The starting design is an 84-residue helical minibinder that rests its first and third helices against a MaoC family dehydratase from Pseudomonadota. Nothing here is measured in a lab: every structure and every outcome is a computer prediction.

Target sequence: MQAGDSQRWFDDFKIGQRFETDGYTFTESGIIDFALQYDPQYFHLDRERAAGSIYGGLIASGFQTLAVVFRLIVQARVFGPGNMGGKGMDDVRWQRAVRPGDTLRVTCEVLELLPSSHPDRGNMRMSFRAWNQYNETALTGVLMPVIQRRPK

Starting binder: SQARRNLLELAKRFREEKTIDVAEYRRISQAVAQTDDKELYEDAVAFGYFAAQMVRSDGNPELADQAEQVVAELRAGWKANGNN

A model of the two together, with the target as the first chain:
């Protein structure tokens, strides 16, 4: 049985372990659609006004870029079958605008592996760095997933 | 306005060169603080934070701090001119 994501329970993670995701390319329509639902600021919605602004064009909502980071991590199956959700995030920092045509990828690193008061699971702190097609950082942060130990 | 055109040109240069001319930003901000154009004021403040965030990420924390200092000066000048 392979040791990939289908076999990765809490005790299978190691501090310093790294993961890299596939890419996600942002589209103008995707940026506008997200902003219409969740972040209706002019520089995410109004192409003409955004072009004449200090931003020089549409930029993605920071909430969208964070959601895409999480999507990429899930698609890479980083958490494995034992993912029970998370306790939150620390130190989320948006560092660079993301524009139509930009592609983000994510690198993750396991920072901490901590026992839980529940013996069937553990707590993790995992950094992420999202970077674009020019290897420029777009956002960083720390995830705090709760991961189940291997069932008996 | 001339202040608005100058701010937009500064922003364009920032996007192209990935750095901020702090002396010019200060000069433009002083002019913005003398207007009653709230939208222009908000844009000048937003630019300072936007630029500081990027240059800090690129390893220039001193330049970022200087840009944020200009934002503080702009806010103070805006209030001193009788604006909210």
């Amino acid at each position: 049985m392979q040791a990939g994501d289908s076999q990765r329970w809490f005790d299978d993670f190691k501090i310093g372990q790294r993961f890299e995701t596939d890419g996600y390319t942002f589209t103008e329509s995707g940026i506008i659609d997200f902003a219409l639902q969740y972040d209706p600021q002019y520089f995410h919605l109004d192409r003409e006004r955004a072009a004449g602004s200090i931003y020089g064009g549409l930029i993605a909502s920071g909430f969208q870029t964070l959601a895409v980071v999480f999507r990429l991590i899930v698609q890479a199956r980083v958490f494995g079958p034992g993912n029970m959700g998370g306790k939150g995030m620390d130190d989320v920092r948006w560092q660079r605008a993301v524009r139509p045509g930009d592609t983000l990828r994510v690198t993750c690193e396991v920072l901490e592996l901590l026992p839980s008061s529940h013996p069937d699971r553990g707590n993790m702190r995992m950094s992420f760095r999202a970077w674009n097609q020019y290897n420029e950082t777009a956002l960083t942060g720390v995830l705090m997933p709760v991961i189940q130990r291997r069932p008996k | 306005s001339q202040a608005r055109r100058n701010l937009l040109e500064l922003a364009k240069r920032f996007r192209e060169e990935k750095t901020i001319d702090v002396a010019e930003y200060r000069r433009i901000s002083q002019a913005v603080a003398q207007t009653d154009d709230k939208e222009l004021y908000e844009d000048a403040v937003a630019f300072g934070y936007f630029a500081a965030q990027m240059v800090r990420s690129d390893g220039n924390p001193e330049l970022a701090d200087q840009a944020e200092q200009v934002v503080a000066e702009l806010r103070a000048g805006w209030k001193a001119n009788g604006n909210n």

On the binder's first helix, L7, L8 and A11 gather around target I54, which lies in a loop. Binder R15 hydrogen-bonds to that isoleucine's backbone and lies against target Y55 and G56. From the third helix, binder F47 also meets target I54, and binder F50 covers target Y55 and A97. Further along, binder Q53, M54, S57 and D58 face a second loop segment, target W94 to R96. Salt bridges join binder K18 to target E136, binder E39 to target R49, and binder D58 to target R96.

Each candidate is made from, and compared with, the parent sequence, meaning the best design up to that point.

Q: The first candidate combines D36→T, F47→M and M54→E. Binder D36 has no lasting contact with the target, F47 rests on target I54, and M54 lies along target R96. Do these substitutions compromise predicted binding?

A: No, they improve it, and this candidate becomes the parent sequence. Binder T36 stays clear of the target, M47 keeps the contact with target I54, and E54 adds a salt bridge to target R96 while still lying against it. That charge pairing may help, but the credit cannot be divided among the three substitutions.

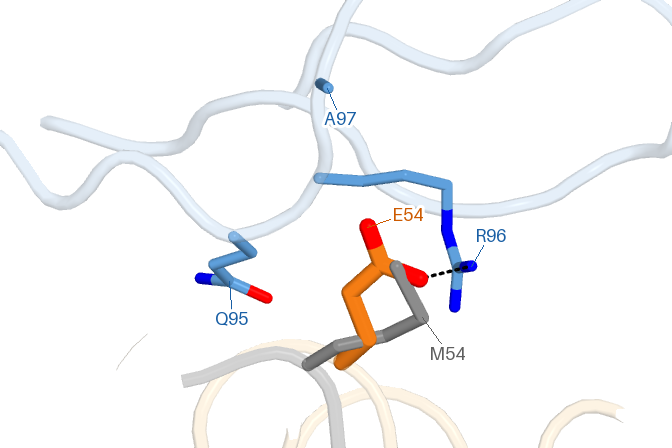
Binder M54→E beside target Q95, R96 and A97, with the old side chain in gray, the new one in orange and target residues in blue. Dashes in these pictures mark polar contacts in a single prediction; only those that persist from model to model count as bonds in the text.

Q: Binder L7 sits against target I54. Does L7→K gain or lose predicted affinity?

A: It loses a great deal, and no reliable bound arrangement emerges. Lysine probably brings a charge into a nonpolar cluster, where it would be costly to shield from water.

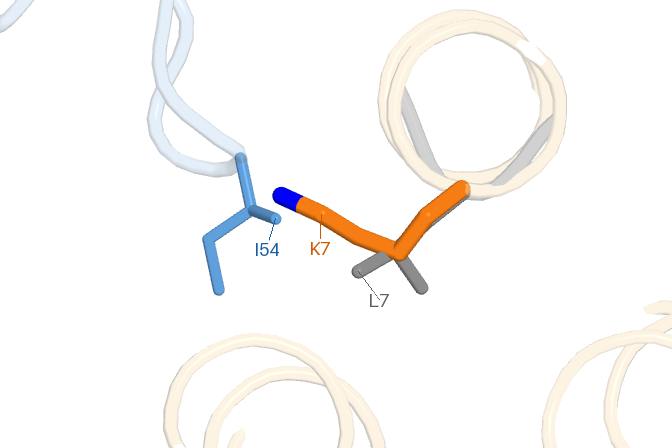
Binder L7→K near target I54, with the variant laid onto the earlier design's pose.

Q: What is the verdict on D58→N, at the binder aspartate that pairs with target R96?

A: Indifferent: predicted binding hardly changes, so D58 stays. Binder N58 hydrogen-bonds to target R96, as does binder S57, and binder K18 no longer sits near that like charge. Neutral hydrogen bonds seem able to stand in for this salt bridge.

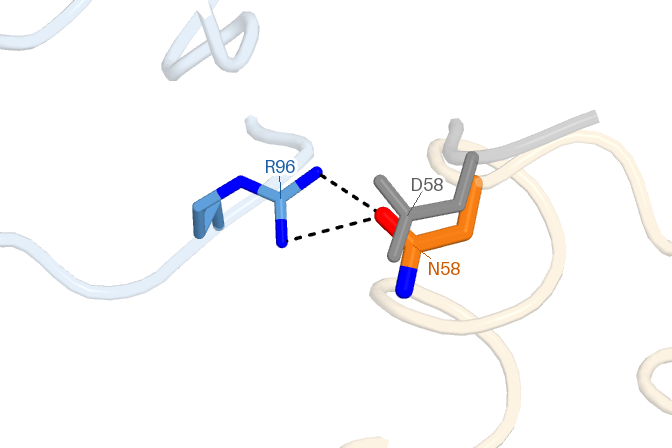
Binder D58→N beside target R96.

Q: Next come R15→K, A46→G and M47→P together. Binder R15 holds the backbone of target I54 and touches Y55, A46 grazes both, and M47 leans on target I54. Is predicted binding compromised?

A: Yes, severely, and the binder has no dependable placement. Adjacent glycine and proline could destabilize the third helix, while lysine offers fewer hydrogen-bond donors than arginine. Any of the three could be responsible.

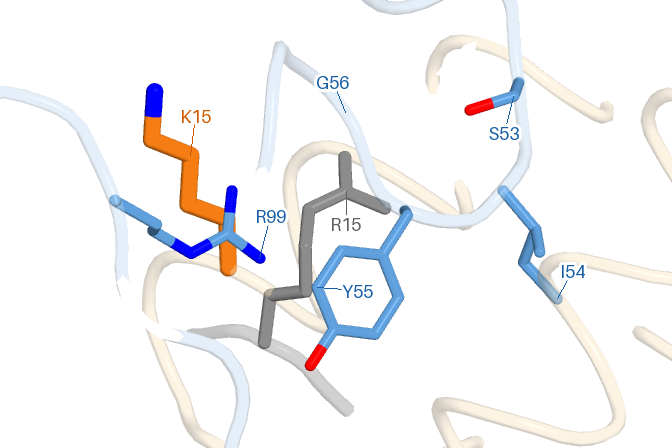
Binder R15→K with target S53, I54, Y55, G56 and R99.

Q: The ring of binder F50 lies against target Y55. Would F50→A be expected to gain or lose affinity?

A: Predicted affinity falls. Binder A50 has no steady contact, M47 leaves target I54, and S57 loses its hydrogen bond to target Q95. A new backbone hydrogen bond between binder E54 and target Q95 does not make up for this. A methyl group is probably too short to fill the ring's place.

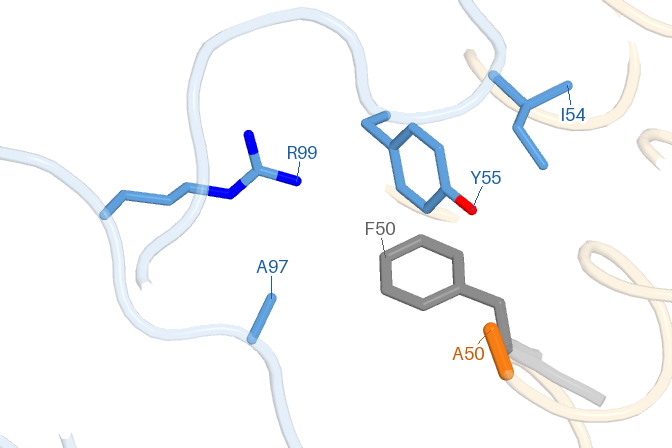
Binder F50→A with target I54, Y55, A97 and R99.

Q: Binder E54 lies along target R96 and forms a salt bridge with it. How is E54→Q judged?

A: Favorably: binding is predicted to be stronger, and Q54 enters the parent sequence. It still lies against target R96, and its backbone hydrogen-bonds to that of target Q95. Hydrogen bonds from binder Q53 to target W94 and from binder S57 to target Q95 disappear, and binder K18 is no longer close to the like charge of target R96. With binder D58 already pairing with that arginine, a second acid may be unnecessary, and a neutral amide is cheaper to bury.

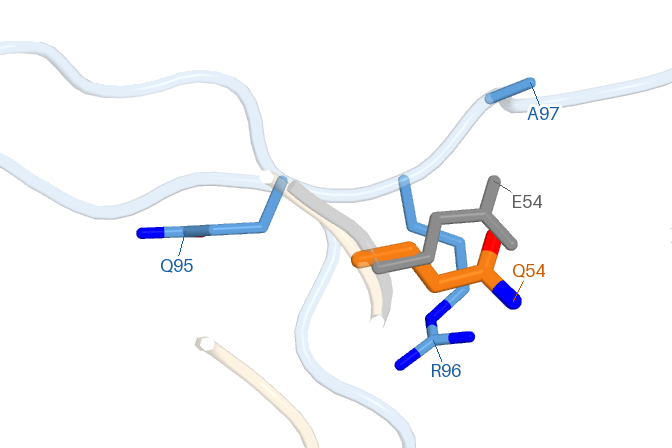
Binder E54→Q beside target Q95, R96 and A97.

Q: Consider K18→R, E39→D and A46→S. Binder K18 pairs with target E136, E39 pairs with target R49, and A46 brushes target I54 and Y55. Does this set harm predicted binding?

A: Yes, greatly. Binder R18 keeps its salt bridge but sits near the positive target R96, D39 loses target R49, and S46 still only brushes the loop. Binder Q54 trades its backbone bond to target Q95 for a hydrogen bond to R96, binder F50 leaves target A97, and binder Q53 and S57 regain their hydrogen bonds. Repulsion and aspartate's shorter reach are plausible causes, though neither is isolated.

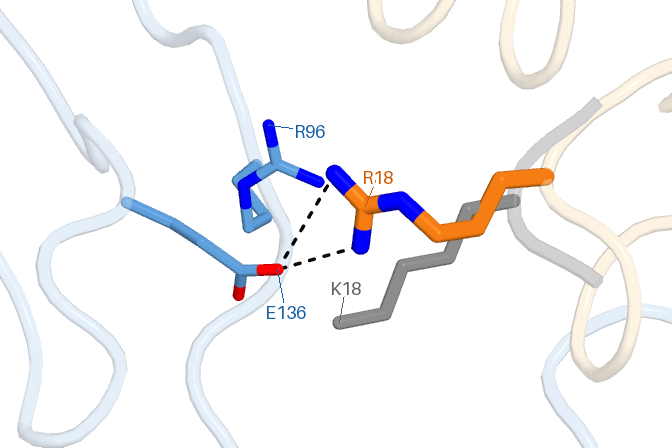
Binder K18→R with target R96 and E136.

Q: Another candidate carries L8→N, R15→F and D43→Y. Binder L8 touches target S53 and I54, R15 bonds to the backbone of that loop, and D43 skims target Y42 and I54. Is predicted affinity gained or lost?

A: Much is lost, and no credible complex is found. Asparagine makes a nonpolar contact polar, a phenylalanine side chain cannot donate arginine's hydrogen bond, and tyrosine adds bulk. Their separate effects are unknown.

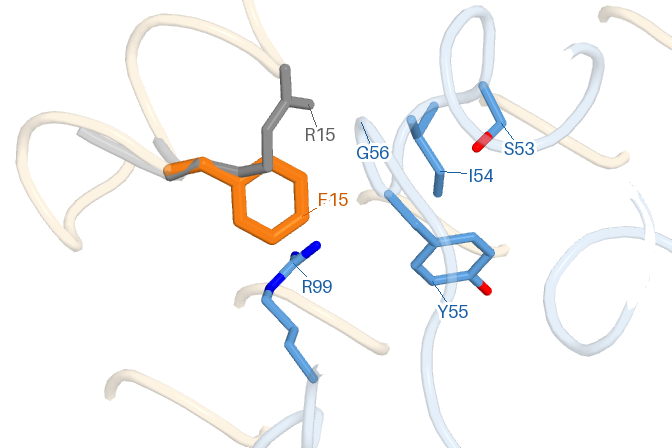
Binder R15→F with target S53 to G56 and R99, the variant laid onto the earlier design's pose.

Q: Binder A46 only just reaches target I54 and Y55. What is the verdict on A46→F?

A: Unfavorable: predicted binding is weaker. For all its size, binder F46 merely grazes target I54. The ring gains no useful contact, but the contacts do not show why it hurts.

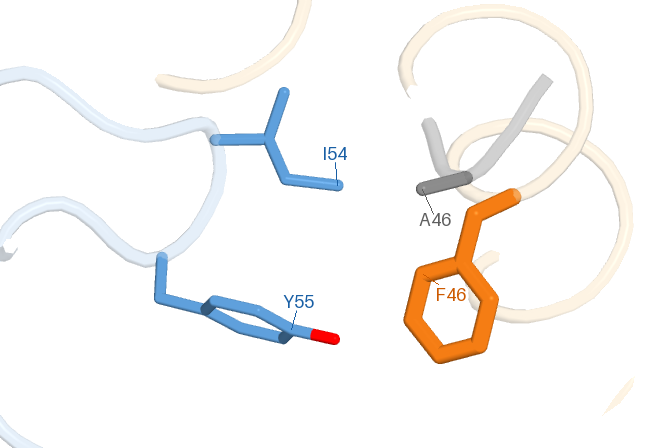
Binder A46→F near target I54 and Y55.

Q: Binder A3, early in the first helix, makes no steady contact with the target. Does A3→I compromise predicted binding?

A: No, it roughly matches the parent sequence and is not adopted. The isoleucine does not engage the target either, so its extra nonpolar surface presumably goes unused.

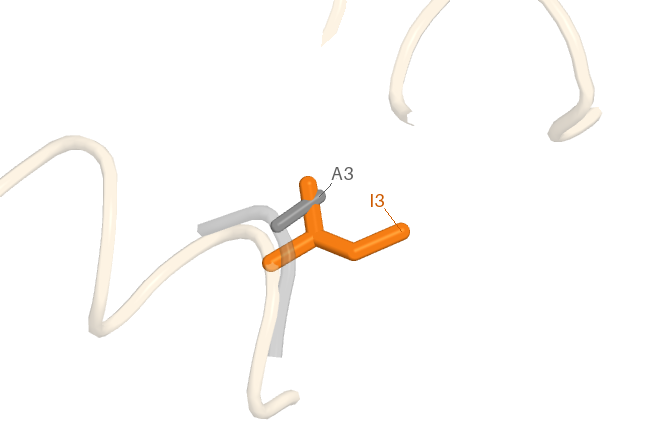
Binder A3→I, with no target residue close enough to be drawn.

Q: Binder A11 is tucked against target I54. Which way does A11→T move predicted affinity?

A: Down, by a large margin. Binder T11 still touches target I54, but binder M47 no longer does, while binder S57 gains a hydrogen bond to target Q95. The branched, polar threonine may crowd a tight spot and disturb the fit around the isoleucine.

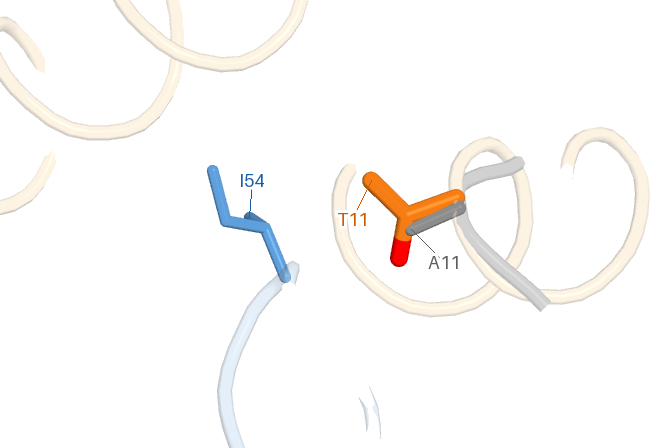
Binder A11→T beside target I54.

Q: Binder Q53, in the third helix, rests on target Q95. How does Q53→P fare?

A: Favorably: predicted binding strengthens, and P53 joins the parent sequence. Proline keeps the contact with target Q95, and binder F50 gives up target A97 for I54. Proline often disrupts helices, but here it may adjust the backbone so that the phenylalanine joins the nonpolar cluster.

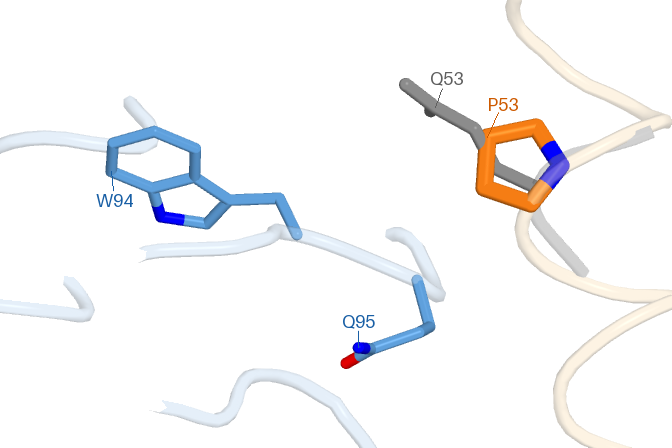
Binder Q53→P beside target W94 and Q95.

Q: A46→W, F50→W and P53→V arrive together. Binder A46 lightly touches target I54 and Y55, F50 sits against both, and P53 meets target Q95. Does predicted binding suffer?

A: Yes, heavily. Binder W46 now presses on target I54 and hydrogen-bonds to Y55, and binder W50 and V53 keep their predecessors' partners. However, binder Q54 loses its backbone bond to target Q95. Two tryptophans may prop the helix out of position, or the proline may be missed. Added contacts need not mean a better fit.

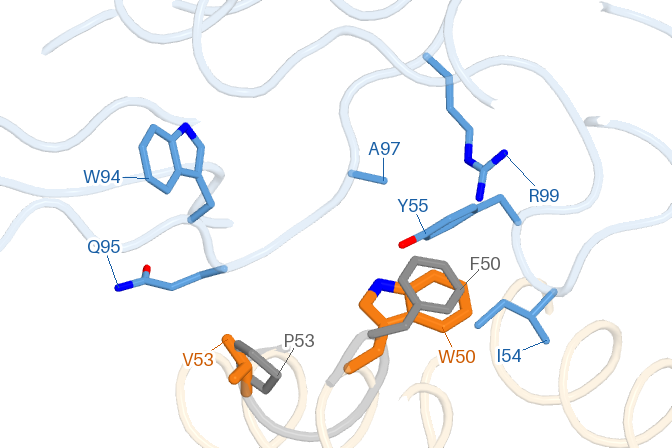
Binder F50→W and P53→V with target I54, Y55, W94, Q95, A97 and R99.

Q: Take L7→W, R15→K and E39→A. Binder L7 contacts target I54, R15 bonds to its backbone and lies on target Y55 and G56, and E39 pairs with target R49. Is affinity expected to rise or fall?

A: It is predicted to fall sharply. Binder W7 and A39 make no steady contact, and K15 bonds to the backbone of target G56 instead, lying against the positive target R99. Binder L8 and M47 both leave target I54, although binder D43 now meets it and binder F50 regains target A97. The nonpolar cluster seems to come apart, but no single substitution can be blamed.

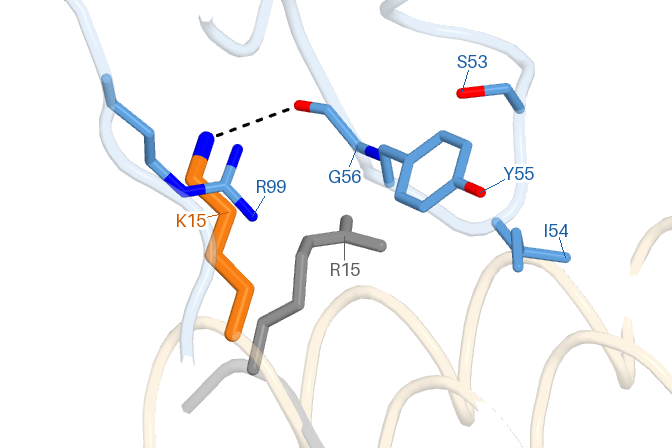
Binder R15→K with target S53 to G56 and R99.

Q: Binder K79 lies in the fourth helix, with no lasting target contact. What is the verdict on K79→D?

A: Indifferent: there is no real change in predicted binding, and K79 is kept. The aspartate is also away from the interface, which likely explains why reversing the charge matters so little.

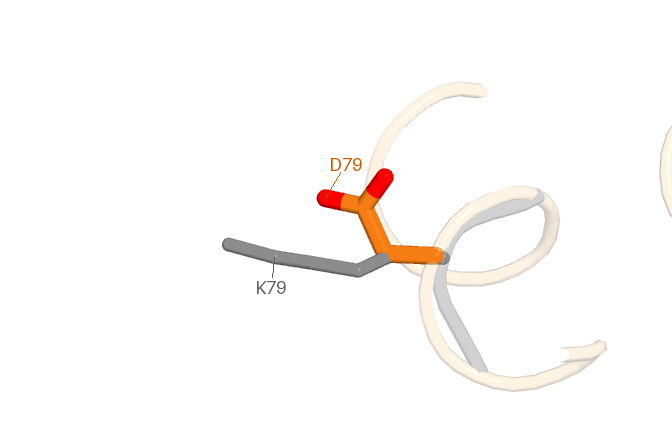
Binder K79→D, with no target residue near enough to be drawn.

Q: Does L7→Y, replacing the binder leucine that sits against target I54, compromise predicted binding?

A: Yes, it weakens it. Binder Y7 makes only glancing contact with target I54, and neighboring L8 loses its hold on that residue. Taken with the lysine and tryptophan candidates, this suggests that the position suits a moderately sized aliphatic side chain.

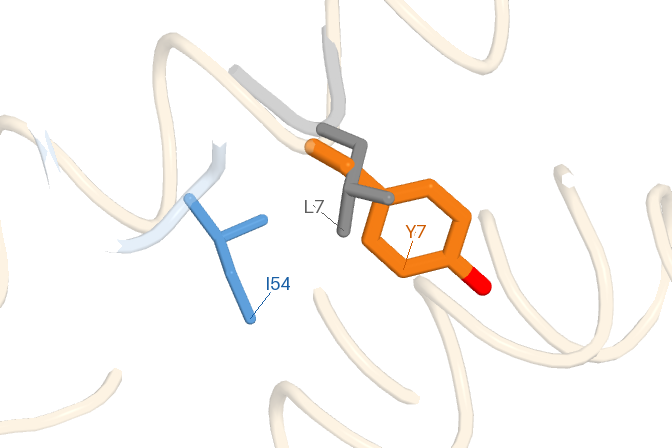
Binder L7→Y near target I54.

Q: This candidate has K18→F, D43→R and A46→M. Binder K18 pairs with target E136, D43 skims target Y42 and I54, and A46 skims target I54 and Y55. Does it gain or lose predicted affinity?

A: It loses a great deal, leaving no trustworthy binding pose. Phenylalanine cannot keep the salt bridge, arginine may be repelled by target R49, and methionine adds bulk beside the loop. These remain untested as separate causes.

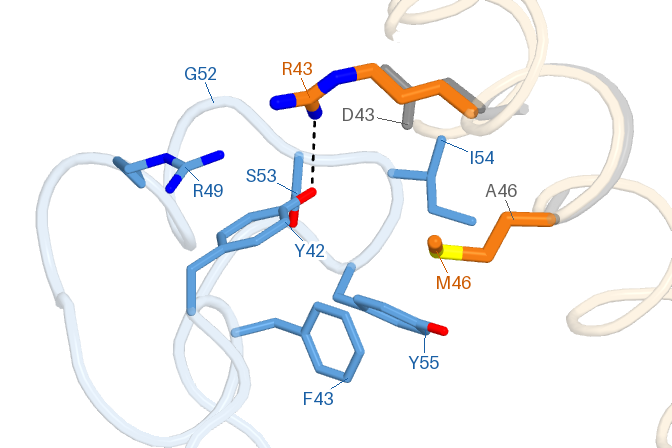
Binder D43→R and A46→M with target Y42, F43, R49 and G52 to Y55.

The best design overall is the Q53→P candidate, which differs from the start by D36→T, F47→M, Q53→P and M54→Q. It is predicted to bind far better than the starting design, and its interface is modelled with confidence.

Final binder: SQARRNLLELAKRFREEKTIDVAEYRRISQAVAQTTDKELYEDAVAMGYFAAPQVRSDGNPELADQAEQVVAELRAGWKANGNN

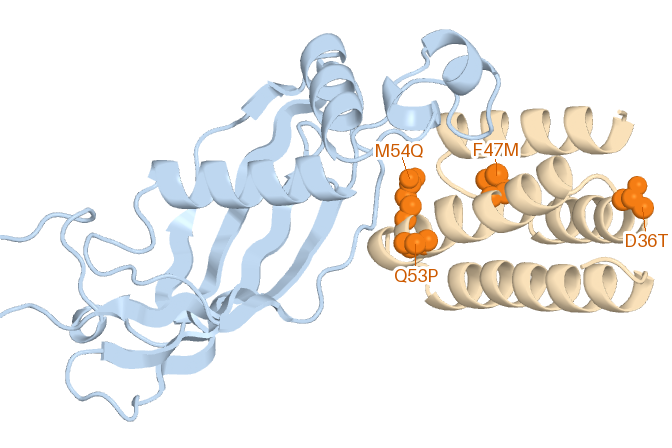
The whole final complex, with the target in pale blue, the binder in pale orange and the side chains that differ from the start as orange spheres.

The predictions favor, above all, a snug nonpolar pocket for target I54, built from binder L7, L8, A11, M47 and F50. They prefer leucine at binder position 7, small alanines at 11 and 46, and a phenylalanine at 50 that also covers target Y55. Binder R15 adds a hydrogen bond to this loop's backbone and seems worth keeping, although it is only ever replaced alongside other residues. The same caution applies to the salt bridges from binder K18 to target E136 and from binder E39 to target R49.

Along target Q95 and R96, the predictions favor proline at binder position 53 and neutral glutamine at 54, while aspartate and asparagine serve about equally at 58. The substitutions at binder positions 3 and 79, away from the interface, make little difference. What the predictions disfavor is charge or branching in the pocket around target I54, aromatic bulk at binder positions 7 and 46, and removal of the ring at binder position 50.